Student: The target is a bacterial chalcone isomerase domain-containing protein: MKNCLLYCIVLTLFFSLTGNPAQARERAGVKFEESISIEGTELTLNGLALRSERVLFMNFNIYAAGLYVLNKTQDAEAILASDTPRHLVTHFLHSRVSRKELTDAWKESFTRHNYQGEKVDQFIAFHSEEMKRGEKMIFTYIPGKGTTVTMKGKVCGTIPGKDFADALFSIYIGNNAGLPRIRDGLLGR

The starting binder is a nanobody, numbered sequentially along its chain: QVQLVESGGGLVQAGGSLKVSCAASGRLSERSSLAWFRQAPGKEREFVSGIFPGGELFYADSVKGRFTISRDNTKNTVSLQMDSLKPEDTAVYYCAAEDIKNLLAPGPERNVYWGQGTQVTVSS

Here is the predicted structure of the unmutated complex.
């Protein structure tokens, strides 16, 4: 197994050469590479956001998020109208976010965006566990394939259709986004 | 509907210790945060210490290392143990609770409750 260590080193160096550390942005101690490869297509980091809250004058961070798109833009409609790959990474910073909090927030958010049905039920069913500090929630839209949901490094499933992808990403960047600071950050504003 | 009642205030010599407690009557959600604030004469109310539902603790710099906050969910109480007290700790101490239904909701619904306060006086 000497070659296992060499493969690990070579693989690390190969990724390091393609993902130069000087080509990364940071938010709240979380690094996001400026570019990533998704199924052979290079996507660029469009923007970063930090979700924080103030409770009884105590400030805390909930998550940092990064949006990757084919062509950088500050215009949400340019992203939503196009049928190109989209990749959103949410890195949780709070010690614990419960399963109920996640699923209830999704139900409220999809309702606010006038999107209901079996695809929403399927999406919510993927949220089977709580999220802890350091864990990731990832949404990857690929035209013709759909939106793949990855939770804690585990692929949960893929929901077909651009209609669902537009609804999901509109929650983050659309005109009716409930968190304008998150929208603006992800749009590079 | 939720009522917060502080107790344990009083007069204490500098360098001494005192424990204040806050009991909640009524139901707070498991997502409720609890905190102590204080207000000295002629000053604005200031944050002292707080505790999140997950147990994360917060302290103002002026009390860090001297004060300890704790929560007893079975008795629905929050307490503040105050050691090495100084005259500048003299204030009315208020218990506060903020009940947030969902931390992730856009514009989360919040209810904030305040106690009536308990006087802590530290003599030199």

What is the site like?

Tutor: The target's Val55, Leu56, Phe57, Met58 and Phe60 form a hydrophobic stretch that meets the binder's CDRs and framework. CDR3 also reaches the target's Arg51 and Glu53, on a strand, and a helix carrying Glu101, Leu102 and Ala105. All structures and binding effects here are computed, not measured. Each round mutates the parent, the best design so far.

Student: What does Ile100 to Val do in CDR3?

Tutor: Predicted affinity increases, and Val100 is kept. Both side chains rest on the target's Val55, so that contact doesn't explain the gain. Elsewhere, binder Leu104 gains packing against target Arg51, while binder Arg110 loses its salt bridge to target Glu53.

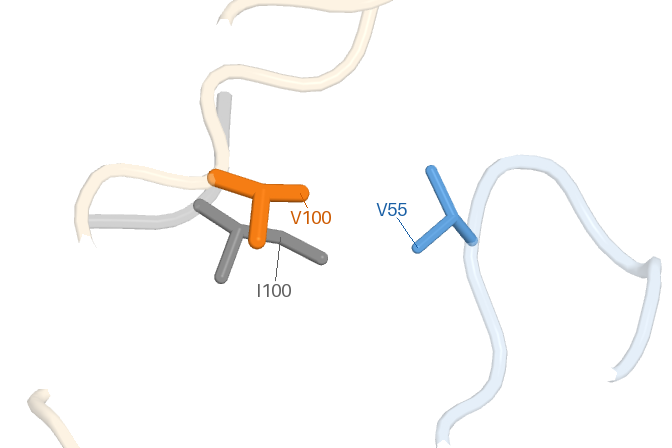
Ile100 to Val beside target Val55, with the old side chain gray, the new one orange and the target blue. In every panel, a dashed line is a polar contact in that particular model; only those that persist from model to model count as bonds in the text.

Student: And Phe52 to Trp, in CDR2?

Tutor: The calculation disfavors it, so Phe52 stays. Tryptophan still touches the target's Val55, Met58 and Phe60 but trades Leu56 for Phe57. The larger ring probably fits this patch less well.

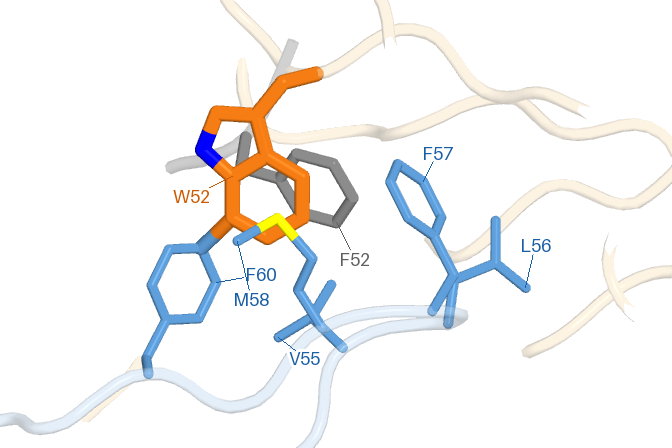
Phe52 to Trp among target Val55, Leu56, Phe57, Met58 and Phe60.

Student: What about Gly55 to Asp, Leu103 to Ile and Val112 to Ile together?

Tutor: Predicted affinity increases greatly, and all three enter the parent. In CDR3, Ile103 lies against the target's Glu53 and Ile62, whereas leucine met His94. Ile112 keeps valine's contacts with target Leu56 and Phe57, and Asp55 in CDR2 has no stable partner. Better packing is plausible, but no mutation can be credited alone.

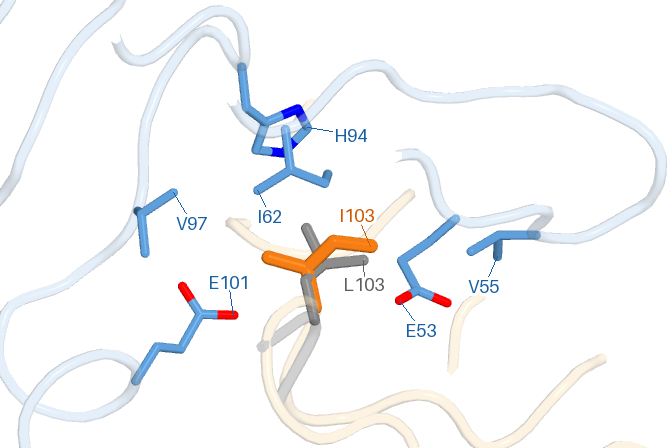
Leu103 to Ile near target Glu53, Ile62 and His94.

Student: Pro106 to Asn, Arg110 to Tyr and Ile112 to Met, all in CDR3?

Tutor: That round is computed to be unfavorable. Tyr110 hydrogen-bonds to target Glu53, replacing arginine's bond to the Arg54 backbone. Asn106 reaches target Gly178, and Met112 keeps isoleucine's partners. Losing proline may loosen the loop.

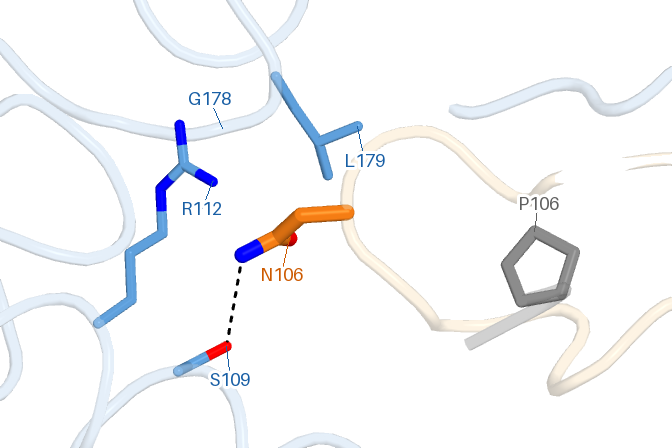
Pro106 to Asn near target Gly178 and Leu179, with the old binder laid onto the new pose.

Student: How do Glu98 to Arg, Leu104 to Tyr and Pro106 to Val fare?

Tutor: They are predicted to destabilize the complex greatly. In CDR3, Arg98 forms a salt bridge with target Glu53 but gives up glutamate's packing and backbone hydrogen bond with target Leu56. Tyr104 reaches the target's Tyr63, Phe92 and Trp106, and Val106 its Gly178 and Leu179. These additions apparently don't make up for what is disturbed.

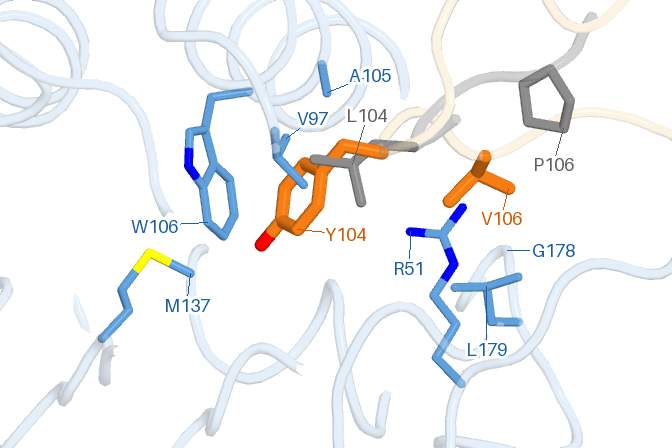
Leu104 to Tyr and Pro106 to Val near target Val97, Trp106, Gly178 and Leu179.

Student: Leu34 to Ile, Asn102 to Tyr and Ile112 to Phe?

Tutor: Predicted affinity decreases sharply. Asn102 in CDR3 hydrogen-bonds to the backbone of target Glu101; tyrosine abandons that and leans on Glu108. Ile34 in CDR1 and Phe112 keep their predecessors' partners, so the lost bond is a reasonable suspect.

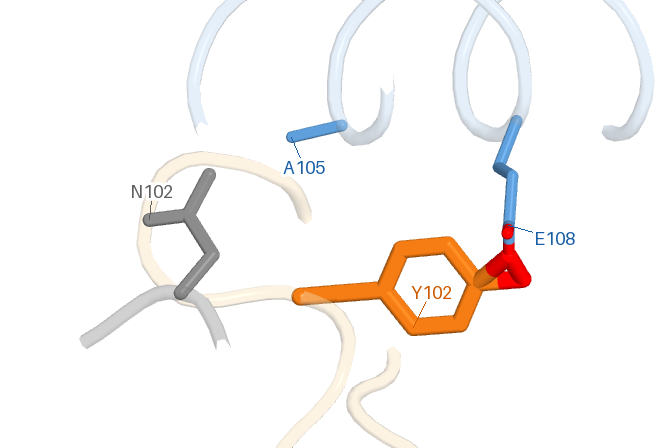
Asn102 to Tyr near target Ala105 and Glu108, with the old binder laid onto the new pose.

Student: What happens with Gly54 to Tyr, Asn102 to Lys and Pro106 to Lys?

Tutor: The calculation strongly disfavors them. Tyr54 gives CDR2 new contacts with the target's Arg96, Val97, Ser98 and Glu101, and Lys106 meets its Gly178. Lys102, however, only grazes target Glu101, again without asparagine's backbone bond.

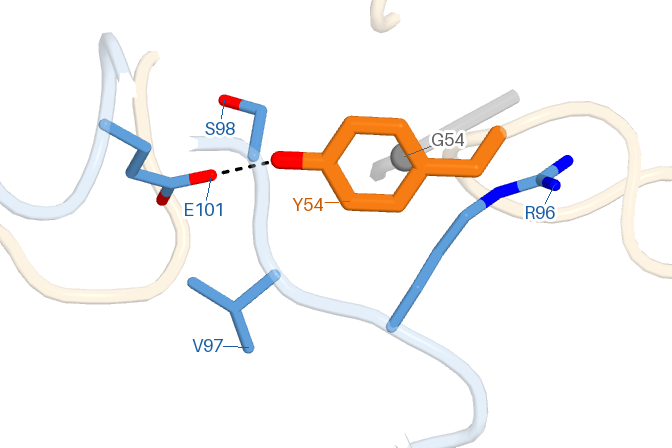
Gly54 to Tyr beside target Arg96, Val97, Ser98 and Glu101.

Student: Pro53 to Gln, Leu104 to Thr and Pro106 to Trp?

Tutor: These are computed to be highly unfavorable. Leu104 nestles against the target's Arg51, Val97, Leu102 and Ala105; small, polar threonine retains only the Val97 packing. Gln53 in CDR2 exchanges target Val55 for His94. Lost hydrophobic contact may outweigh Trp106's new reach to target Ile171, Tyr172 and Leu179.

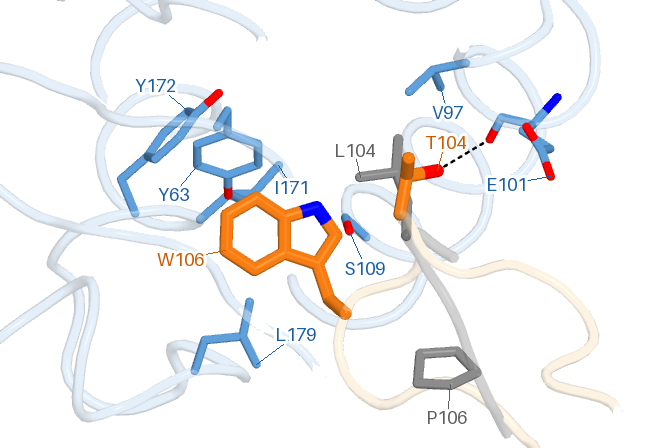
Leu104 to Thr and Pro106 to Trp near target Val97, Ile171, Tyr172 and Leu179.

Student: And Phe52 to Gly with Asn102 to Arg?

Tutor: Predicted affinity decreases steeply. Glycine removes the ring covering the target's hydrophobic stretch, leaving a faint touch on Met58. Arg102 pairs with target Glu108 but loses the Glu101 backbone bond. Either loss could matter.

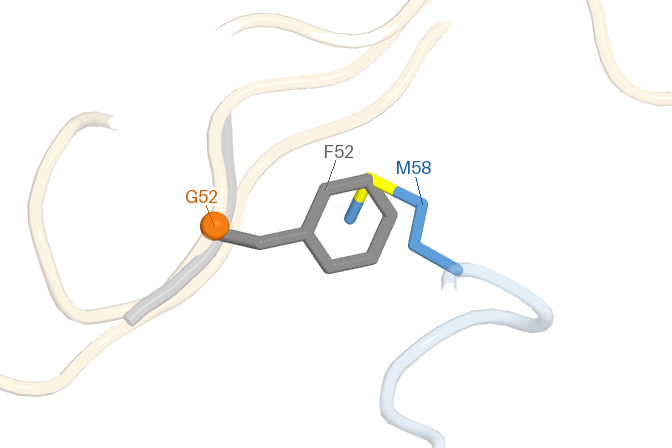
Phe52 to Gly beside target Met58, with the old binder laid onto the new pose.

Student: Ala97 to Val, Glu98 to Trp and Ile112 to Arg?

Tutor: This round is heavily disfavored by the calculation. The variant can't be placed reliably, so its contacts are unknown. In the parent, Glu98 and Ile112 both touch target Leu56, where a bulky ring or a new charge may be hard to accommodate.

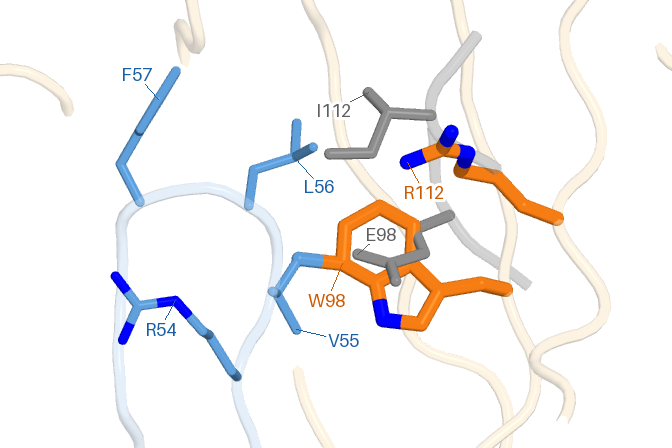
Glu98 to Trp and Ile112 to Arg with target Val55, Leu56 and Phe57.

Student: What of Gly55's replacement, Asp55, changing to Pro, with Glu56 to Leu and Asn102 to Asp?

Tutor: They are predicted to destabilize the complex markedly. Asp102 loses the backbone bond and puts negative charge near the target's Glu101 and Asp104, which probably repel it. In CDR2, Leu56 settles on target Phe60, while Pro55 makes no lasting contact.

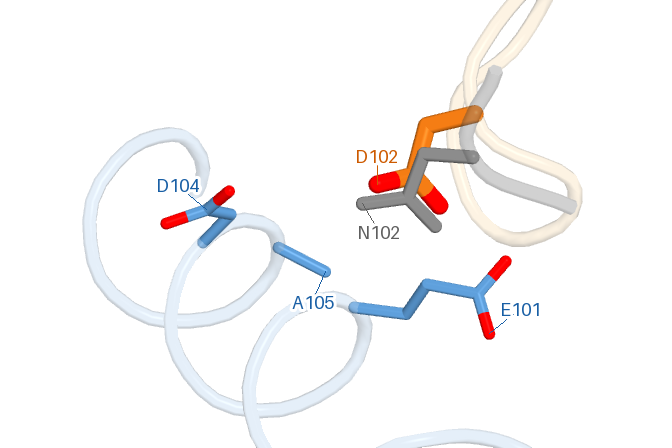
Asn102 to Asp near target Glu101, Asp104 and Ala105.

Student: Ala97 to Leu, Ile103 to His and Ile112 to Val?

Tutor: There is a large decrease in predicted affinity. His103 bonds through its backbone to target Arg51 instead of Glu101, and loses isoleucine's packing on Glu53 and Ile62. The other two positions keep their partners, which suggests the polar ring is a poor substitute.

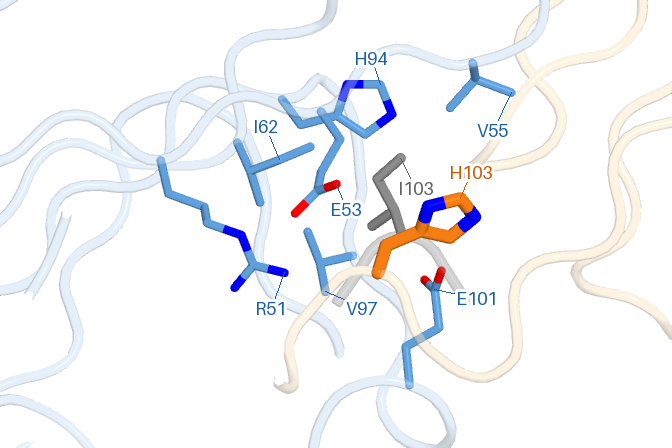
Ile103 to His near target Arg51, Glu53, Ile62 and Glu101.

Student: Leu34 to Met and Ala105 to Leu?

Tutor: The calculation favors the pair, and both join the parent. The binder's alanine hardly reaches the target, whereas Leu105 lies against Ala105 and Glu108 of the target helix. Met34, like leucine, only brushes target Leu56. The helix contact is the likelier cause, though it isn't isolated.

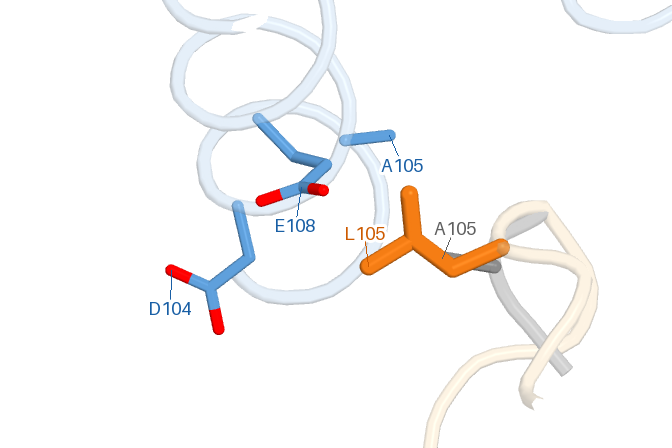
Binder Ala105 to Leu beside target Asp104, Ala105 and Glu108.

Student: Glu56 to His, Leu104 to Gly and Leu105 to Ser?

Tutor: The combination is computed to be very unfavorable. No trustworthy pose emerges, but the mutations remove both leucines that face the target helix, along with Glu56's salt bridge to target Arg133. CDR3 plausibly loses its anchor.

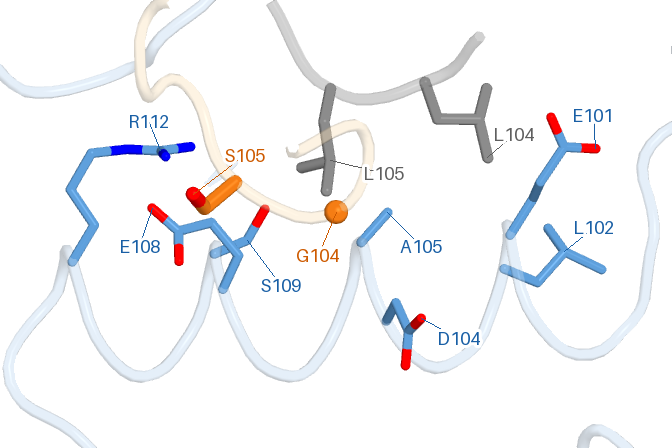
Leu104 to Gly and Leu105 to Ser near target Leu102, Ala105 and Glu108, with the variant laid onto the parent's pose.

Student: How about Phe58 to Tyr and Ile112 to Ala?

Tutor: Predicted affinity decreases. Tyr58 in CDR2 keeps target Phe60 but loses Met58, and Ala112 no longer reaches target Leu56 or Phe57. Both leave the hydrophobic stretch less covered, which may be the cost.

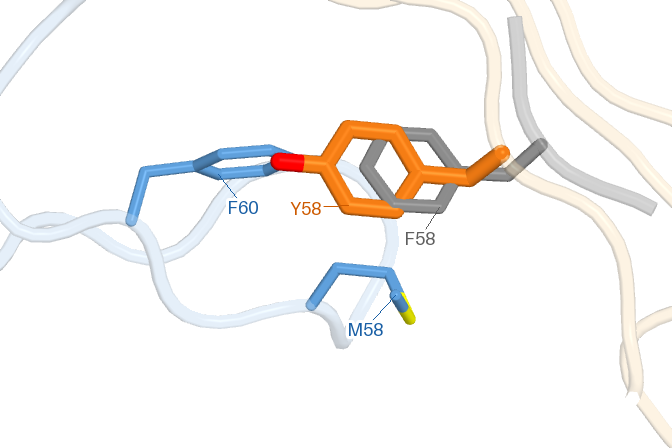
Phe58 to Tyr beside target Met58 and Phe60.

Student: Phe58 to Lys and Gly107 to Ser?

Tutor: They are predicted to stabilize the complex, and both are kept. Lys58 preserves the packing on target Met58 and Phe60, presumably through its hydrocarbon chain. Ser107 has no stable target contact, but nearby CDR3 contacts shift: Leu104 gains target Tyr63, Pro106 gains target Gly178, and backbone hydrogen bonds rearrange. Which mutation matters is unclear.

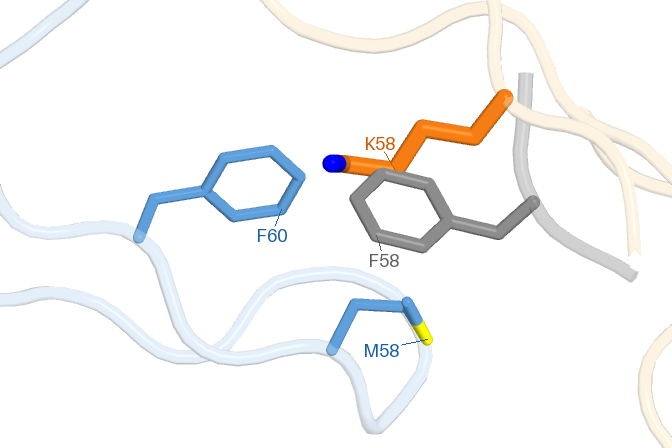
Phe58 to Lys beside target Met58 and Phe60.

Student: Phe52 to Ile and Lys58 to Ile?

Tutor: The pair is disfavored by the calculation. Ile52 holds the target's Met58 and Phe60 but loses Val55 and Leu56, while Ile58 loses target Phe60. These shorter, branched side chains seem unable to span the patch.

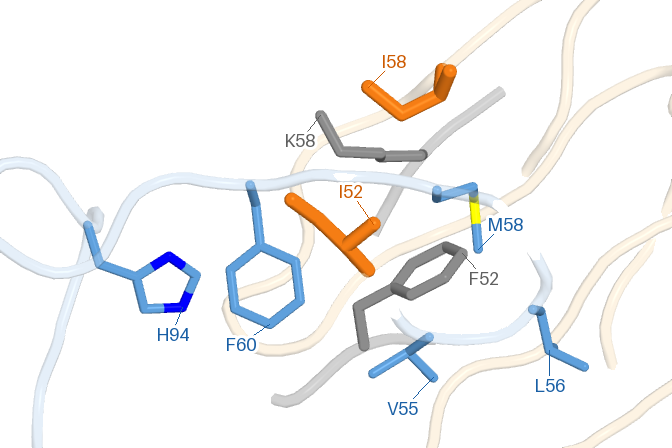
Phe52 to Ile and Lys58 to Ile near target Val55, Leu56, Met58 and Phe60.

Student: Which design comes out best?

Tutor: The one carrying Leu34 to Met, Gly55 to Asp, Phe58 to Lys, Ile100 to Val, Leu103 to Ile, Ala105 to Leu, Gly107 to Ser and Val112 to Ile. Its predicted affinity is far above the start's, and its interface is modelled with confidence.

Its sequence is: QVQLVESGGGLVQAGGSLKVSCAASGRLSERSSMAWFRQAPGKEREFVSGIFPGDELKYADSVKGRFTISRDNTKNTVSLQMDSLKPEDTAVYYCAAEDVKNILLPSPERNIYWGQGTQVTVSS

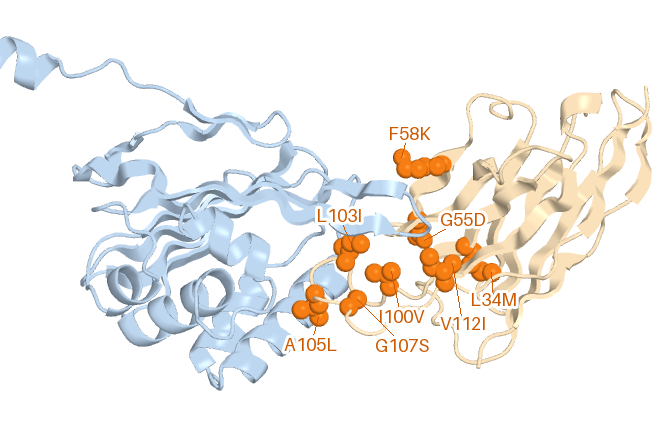
The final complex, with the target pale blue, the binder pale orange and side chains that differ from the start as orange spheres.

Student: So what does this target want from a binder?

Tutor: The predictions favor covering its hydrophobic stretch with phenylalanine at binder position 52, valine at 100 and isoleucine at 112, supported by framework Phe37 and Trp114. Lysine can serve at 58. Along the target's strands and helix, they favor aliphatic side chains in CDR3: Ile103, Leu104 and Leu105. They also favor keeping binder Glu98 and Asn102, which hydrogen-bond to the target backbone at Leu56 and Glu101 respectively.

They argue against resizing binder Phe52 or Leu104, shrinking Ile112, replacing Pro106, or putting charge or bulk at 102. Most of these lessons come from combined mutations and remain inferences, but in these predictions a new salt bridge or aromatic contact repeatedly fails to offset lost packing or a lost backbone bond.